# Side-chain edits in a nanobody against RsfS

The nanobody covers a surface of the gammaproteobacterial ribosomal silencing factor RsfS formed by β-strands, adjoining loops and a helical stretch near the C-terminus. All structures here are models, and every effect on binding is a prediction drawn from them.

Target sequence: MTKLLTAAELKDLALASIEELKAQDITVLDVRGKASFTDFMIVASGTSDRHLKAMSNQIHIDAKAAGNPPLSTEGEDTRNWILVDLGDVIVHLMRPEVREMYEIEKLWRIGGNMRTSNHSA

Starting nanobody: QVQLVESGGGLVQAGDSLRLACAASGITFSDYAMGWFRQAPGKEREYIARISSDGSITYYADSVKGRYTISRDNAKNTAYLQMNSLKPEDTANYYCAAGIYAPYPGWERGYDYWGQGTQVTVSS

Residues are numbered sequentially along each chain, without an antibody numbering scheme. Every edit is in the nanobody, and each mutant is built from and compared with the working design, the best one so far.

## 1. G110V

With G110V in CDR3, the mutant ranks far lower than the starting design. Binder Gly110 only grazes target Phe37, and with valine there the complex cannot be modeled reliably. The loop may need glycine's backbone freedom or lack room for a side chain. Glycine stays.

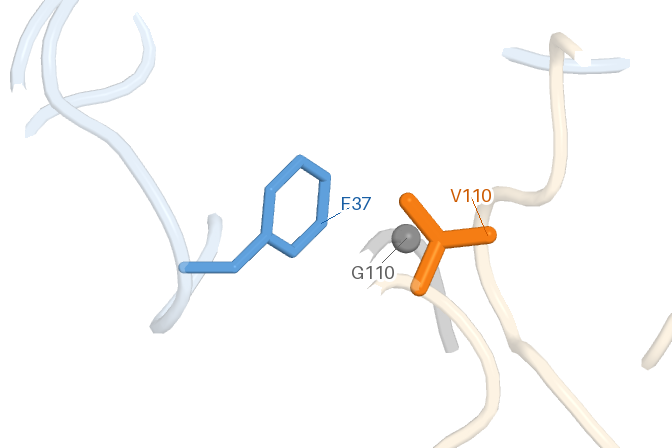
G110V near target Phe37, with the old side chain in gray, the new one in orange and target residues in blue. These views use one predicted model apiece and draw its polar contacts as dashes; the text follows the consensus of the predictions, so the two can differ.

## 2. P103V

P103V, also in CDR3, increases predicted affinity. Binder Pro103 makes only glancing contact with target Trp81, whereas valine nestles against target Trp81, Ile104 and Leu107. Its branched side chain probably fills this hydrophobic patch better than the proline ring. The mutant becomes the working design.

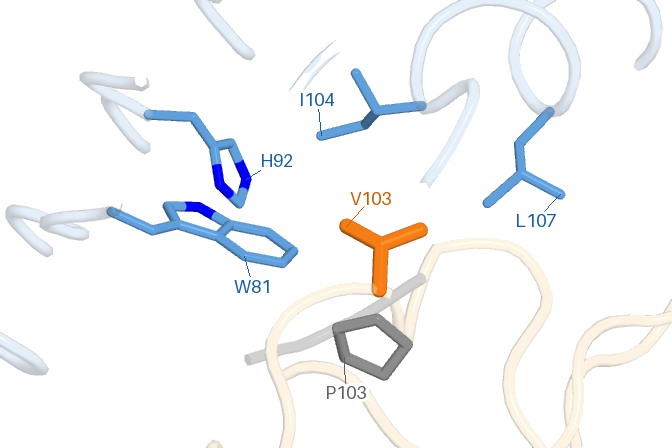
P103V with target Trp81, His92, Ile104 and Leu107.

## 3. P105I

The CDR3 mutant P105I is expected to be a much weaker binder. Binder Pro105 rests against target Trp81, and the isoleucine version has no dependable bound model. Since both residues are nonpolar, the ring's shape or its restraint on the backbone may be what matters. Proline is kept.

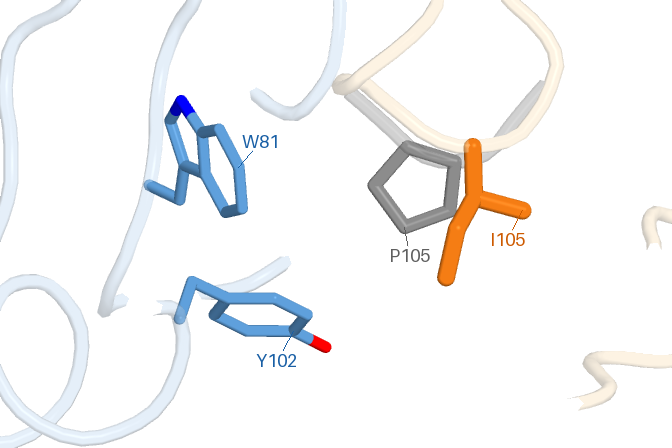
P105I beside target Trp81 and Tyr102.

## 4. G110P

G110P scores far below the working design. The light touch of binder Gly110 on target Phe37 gives way to an uncertain binding mode, as it does with valine. Both replacements add bulk and restrict the backbone, so either effect could be responsible. The edit is dropped.

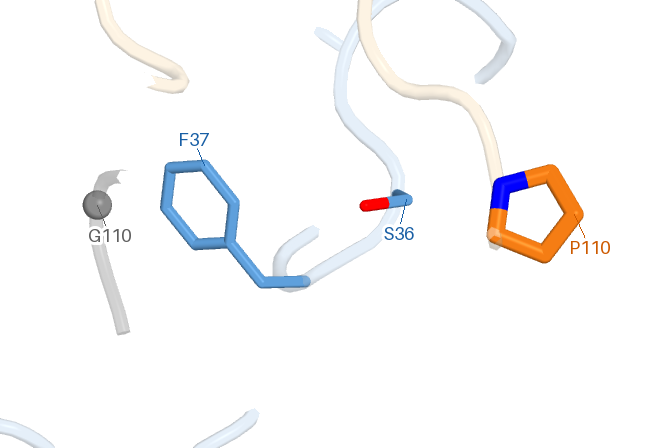
G110P, laid onto the earlier design's pose, with target Ser36 and Phe37.

## 5. Y104F

Y104F in CDR3 leaves predicted affinity about the same. Binder Tyr104 lies against target Glu74, Trp81 and Leu83 and hydrogen-bonds to the backbone of target Gly75 and Trp81. Phenylalanine keeps the packing without those bonds, which suggests that the ring matters more than the hydroxyl. The working design retains tyrosine.

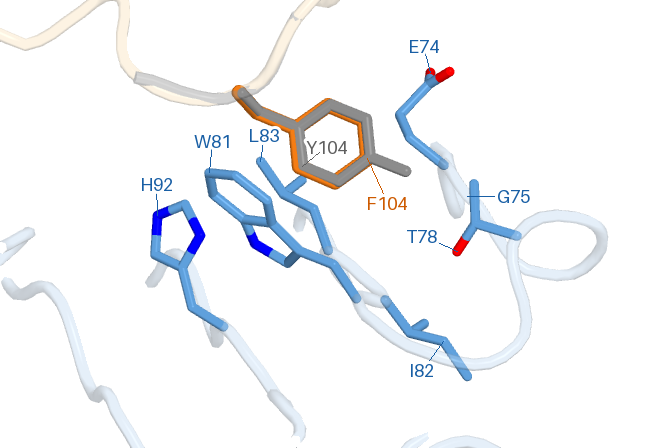
Y104F among target Glu74, Gly75, Thr78, Trp81, Ile82, Leu83 and His92.

## 6. D31N/R109F

Pairing D31N in CDR1 with R109F in CDR3 gives a far poorer predicted binder. Binder Asp31 has no persistent target contact at this stage, while binder Arg109 forms a salt bridge with target Asp85 and hydrogen-bonds to the backbone of target Phe37 and Gly87. The mutant cannot be placed reliably. Phenylalanine can supply none of arginine's side-chain polar bonds, a plausible cause, but the two edits are not separated here. Neither is kept.

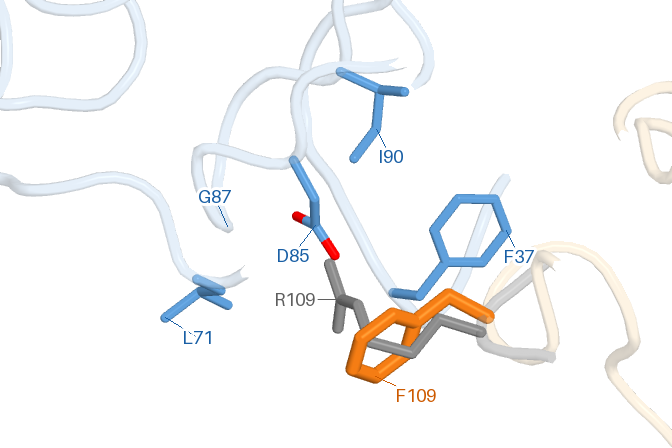
R109F, laid onto the earlier design's pose, with target Phe37, Leu71, Asp85, Gly87 and Ile90.

## 7. Y59E

The CDR2 mutant Y59E ranks higher. Binder Tyr59 leans on target Tyr102, and glutamate replaces that packing with a hydrogen bond to the same residue. A carboxylate is a good acceptor for a tyrosine hydroxyl, which may account for the gain. Glu59 joins the working design.

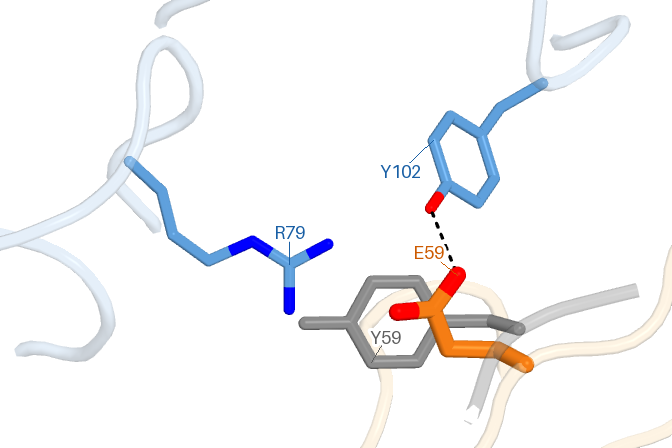
Y59E with target Arg79 and Tyr102.

## 8. Y104N

Predicted affinity decreases sharply with Y104N. Asparagine still reaches target Trp81 and Leu83, but loses tyrosine's contact with target Glu74 and its hydrogen bonds to the target backbone. Binder Tyr101 also parts from target Lys34. Since phenylalanine manages without the hydrogen bonds, the missing ring surface is the likelier cause. The edit is discarded.

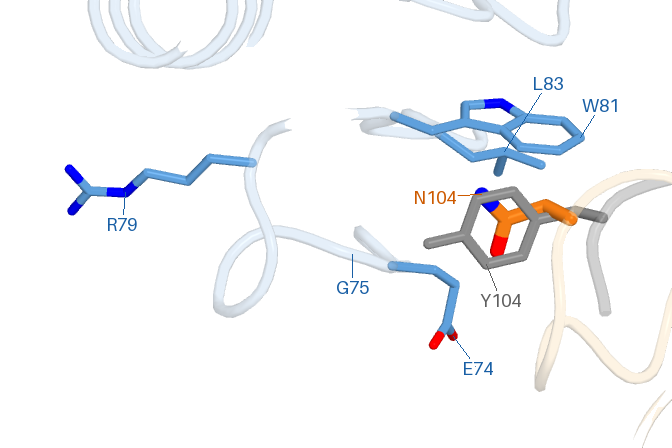
Y104N with target Glu74, Gly75, Arg79, Trp81 and Leu83.

## 9. Y104S

Y104S ranks far below the working design. Serine keeps contact with target Trp81 and Leu83 but gives up target Glu74 and the backbone hydrogen bonds. Elsewhere, binder Tyr101 loses target Lys34 and binder Ile57 gains target Met101. A small polar side chain again appears unable to fill the site, and tyrosine stays.

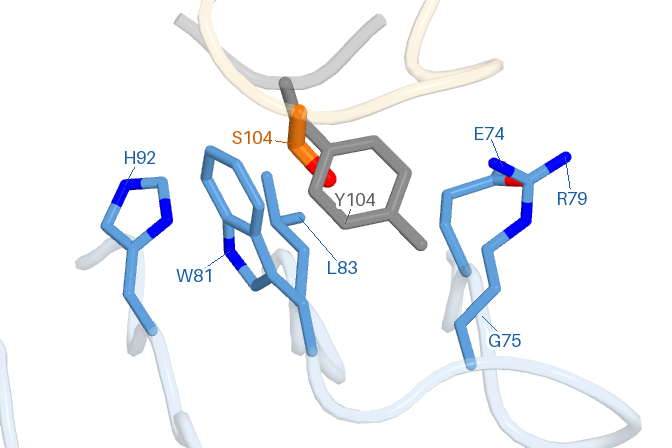
Y104S with target Glu74, Gly75, Arg79, Trp81, Leu83 and His92.

## 10. Y104K

The Y104K mutant is expected to be a weaker binder. Lysine preserves the packing with target Glu74, Trp81 and Leu83 and the bond to the Trp81 backbone, but loses the bond to target Gly75. Binder Tyr101 trades its contact with target Lys34 for a hydrogen bond to the backbone of target Gly111. The loss is milder than with asparagine or serine, perhaps because a long aliphatic chain partly stands in for the ring. Lysine is not adopted.

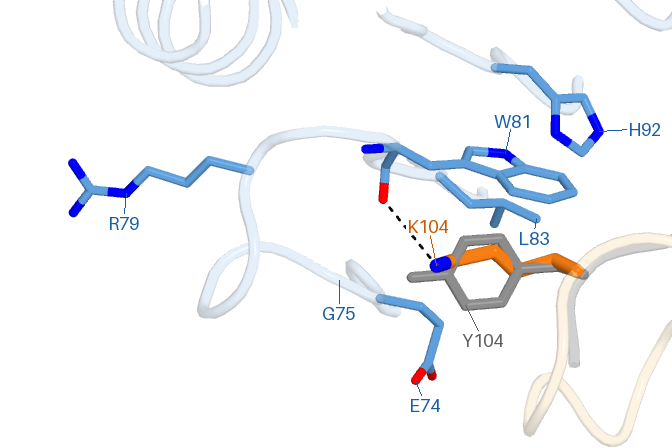
Y104K with target Glu74, Gly75, Arg79, Trp81, Leu83 and His92.

## 11. Y104D/W107V

The double CDR3 mutant Y104D/W107V scores far below the working design. Binder Trp107 spans target Phe37, Glu74, Leu83, Asp85 and Ile90, adjoining the site of binder Tyr104. Without these two rings, no trustworthy bound arrangement emerges. Valine offers much less surface, and aspartate could be repelled by target Glu74, but the loss cannot be assigned to either edit alone. Both are dropped.

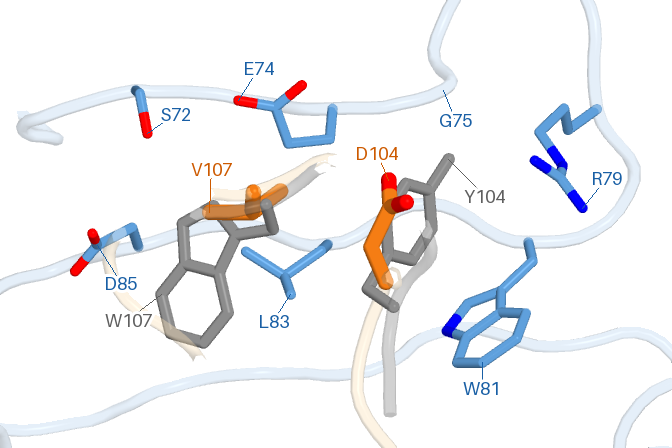
Y104D/W107V, laid onto the earlier design's pose, with target Ser72, Glu74, Gly75, Arg79, Trp81, Leu83 and Asp85.

## 12. D112V

D112V in CDR3 makes a much poorer predicted binder. Binder Asp112 hydrogen-bonds to target Ser36, whereas valine merely brushes target Ser36 and Phe37. Binder Val103 also loses target Leu107, so the polar bond may help seat the wider loop. Aspartate is retained.

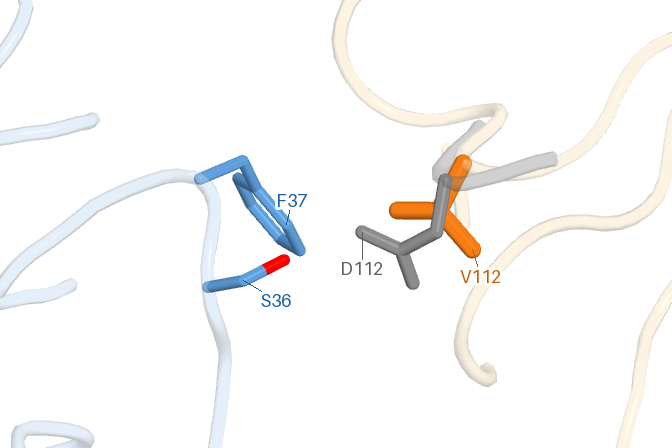
D112V beside target Ser36 and Phe37.

## 13. R109K

With R109K in CDR3, predicted affinity increases. Lysine keeps the salt bridge to target Asp85 and lies against that residue and target Phe37, while arginine's hydrogen bonds to the backbone of target Phe37 and Gly87 disappear. Those bonds seem dispensable when the charge remains, and the slimmer side chain may fit better. Lys109 is carried forward.

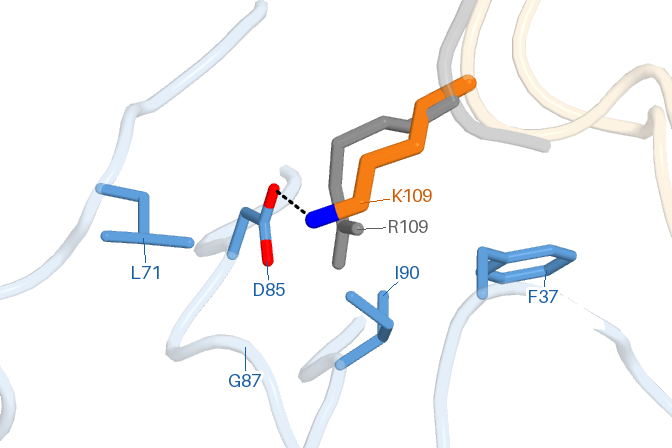
R109K with target Phe37, Leu71, Asp85, Gly87 and Ile90.

## 14. S52N/I57V

The CDR2 mutant S52N/I57V scores above the working design. Binder Ser52 has no lasting target contact, and asparagine just reaches target Glu103. Valine keeps isoleucine's packing against target Tyr102 and Glu103. New hydrogen bonds link binder Ser56 to target Glu103 and binder Asp112 to the backbone of target Ser36. The gain may come from this slight resettling, though neither edit can be credited alone. Both enter the working design.

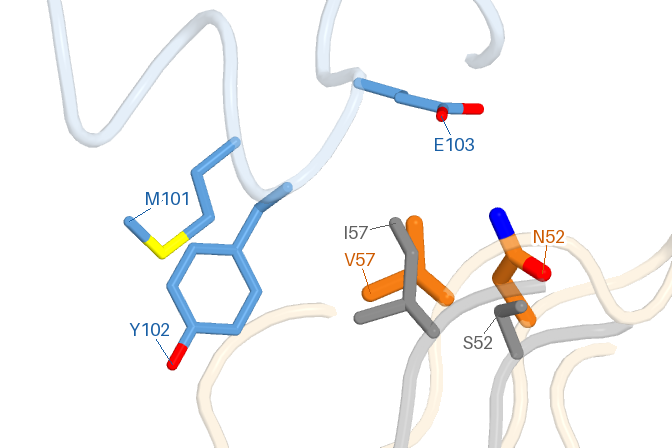
S52N/I57V with target Met101, Tyr102 and Glu103.

## 15. D31N

On its own, D31N in CDR1 ranks lower. Binder Asp31 now rests against target Ile110, and asparagine does too, so the local contacts do not explain the decrease. Farther away, binder Val103 loses target Trp81 and binder Asp112 loses its bond to the target Ser36 backbone. The loss is smaller than for D31N/R109F, hinting that R109F contributed there, although the backgrounds differ. Aspartate stays.

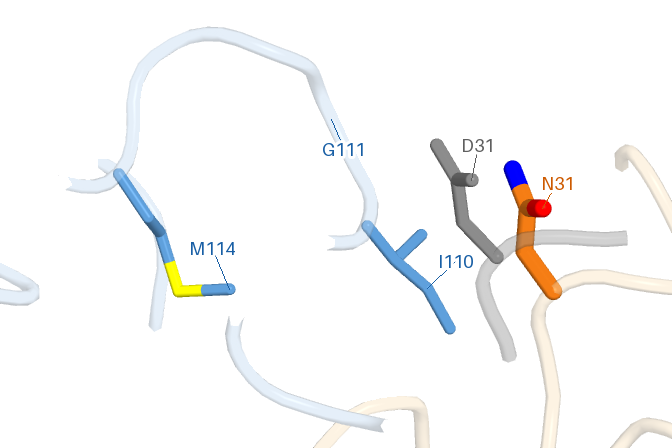
D31N with target Ile110, Gly111 and Met114.

## The final design

The best design is mutant 14, carrying S52N/I57V/Y59E/P103V/R109K. It ranks far higher than the starting nanobody, and its interface is modeled with confidence.

Final nanobody: QVQLVESGGGLVQAGDSLRLACAASGITFSDYAMGWFRQAPGKEREYIARINSDGSVTEYADSVKGRYTISRDNAKNTAYLQMNSLKPEDTANYYCAAGIYAVYPGWEKGYDYWGQGTQVTVSS

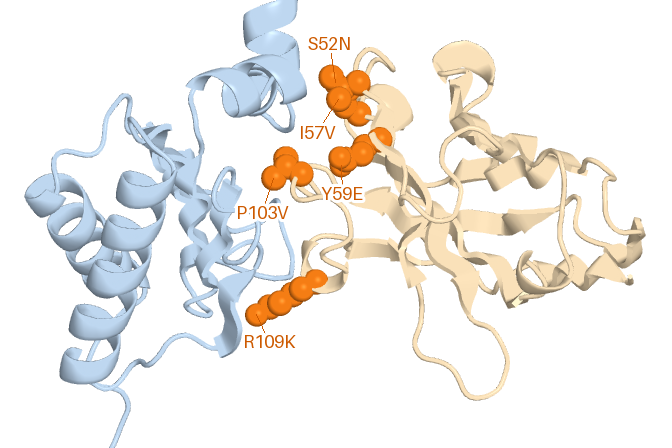
The final complex, with the target in pale blue, the binder in pale orange and side chains that differ from the start as orange spheres.

## What the predictions favor against RsfS

CDR3 carries most of the modeled interface. The predictions favor an aromatic ring, tyrosine or phenylalanine, at binder position 104 against target Glu74, Trp81 and Leu83, flanked by valine at 103 and proline at 105 on target Trp81. Binder Trp107 and Tyr101 cover the largely nonpolar surface around target Phe37, though neither is tested by a single edit.

Among polar contacts, the predictions favor a positive charge at binder position 109 facing target Asp85, with lysine ahead of arginine, and aspartate at binder position 112 bonding to target Ser36. In CDR2, they favor Asn52 and Val57 as a pair near target Glu103, and Glu59 beside target Tyr102, although that last contact is packing rather than a hydrogen bond in the final model.

In the binder, the changes to avoid are small polar residues or lysine at 104, isoleucine at 105, valine at 112, asparagine at 31 and, less certainly, loss of the charge at 109. Binder Gly110 is also best left alone: it hardly meets the target, yet both replacements sharply decrease predicted affinity.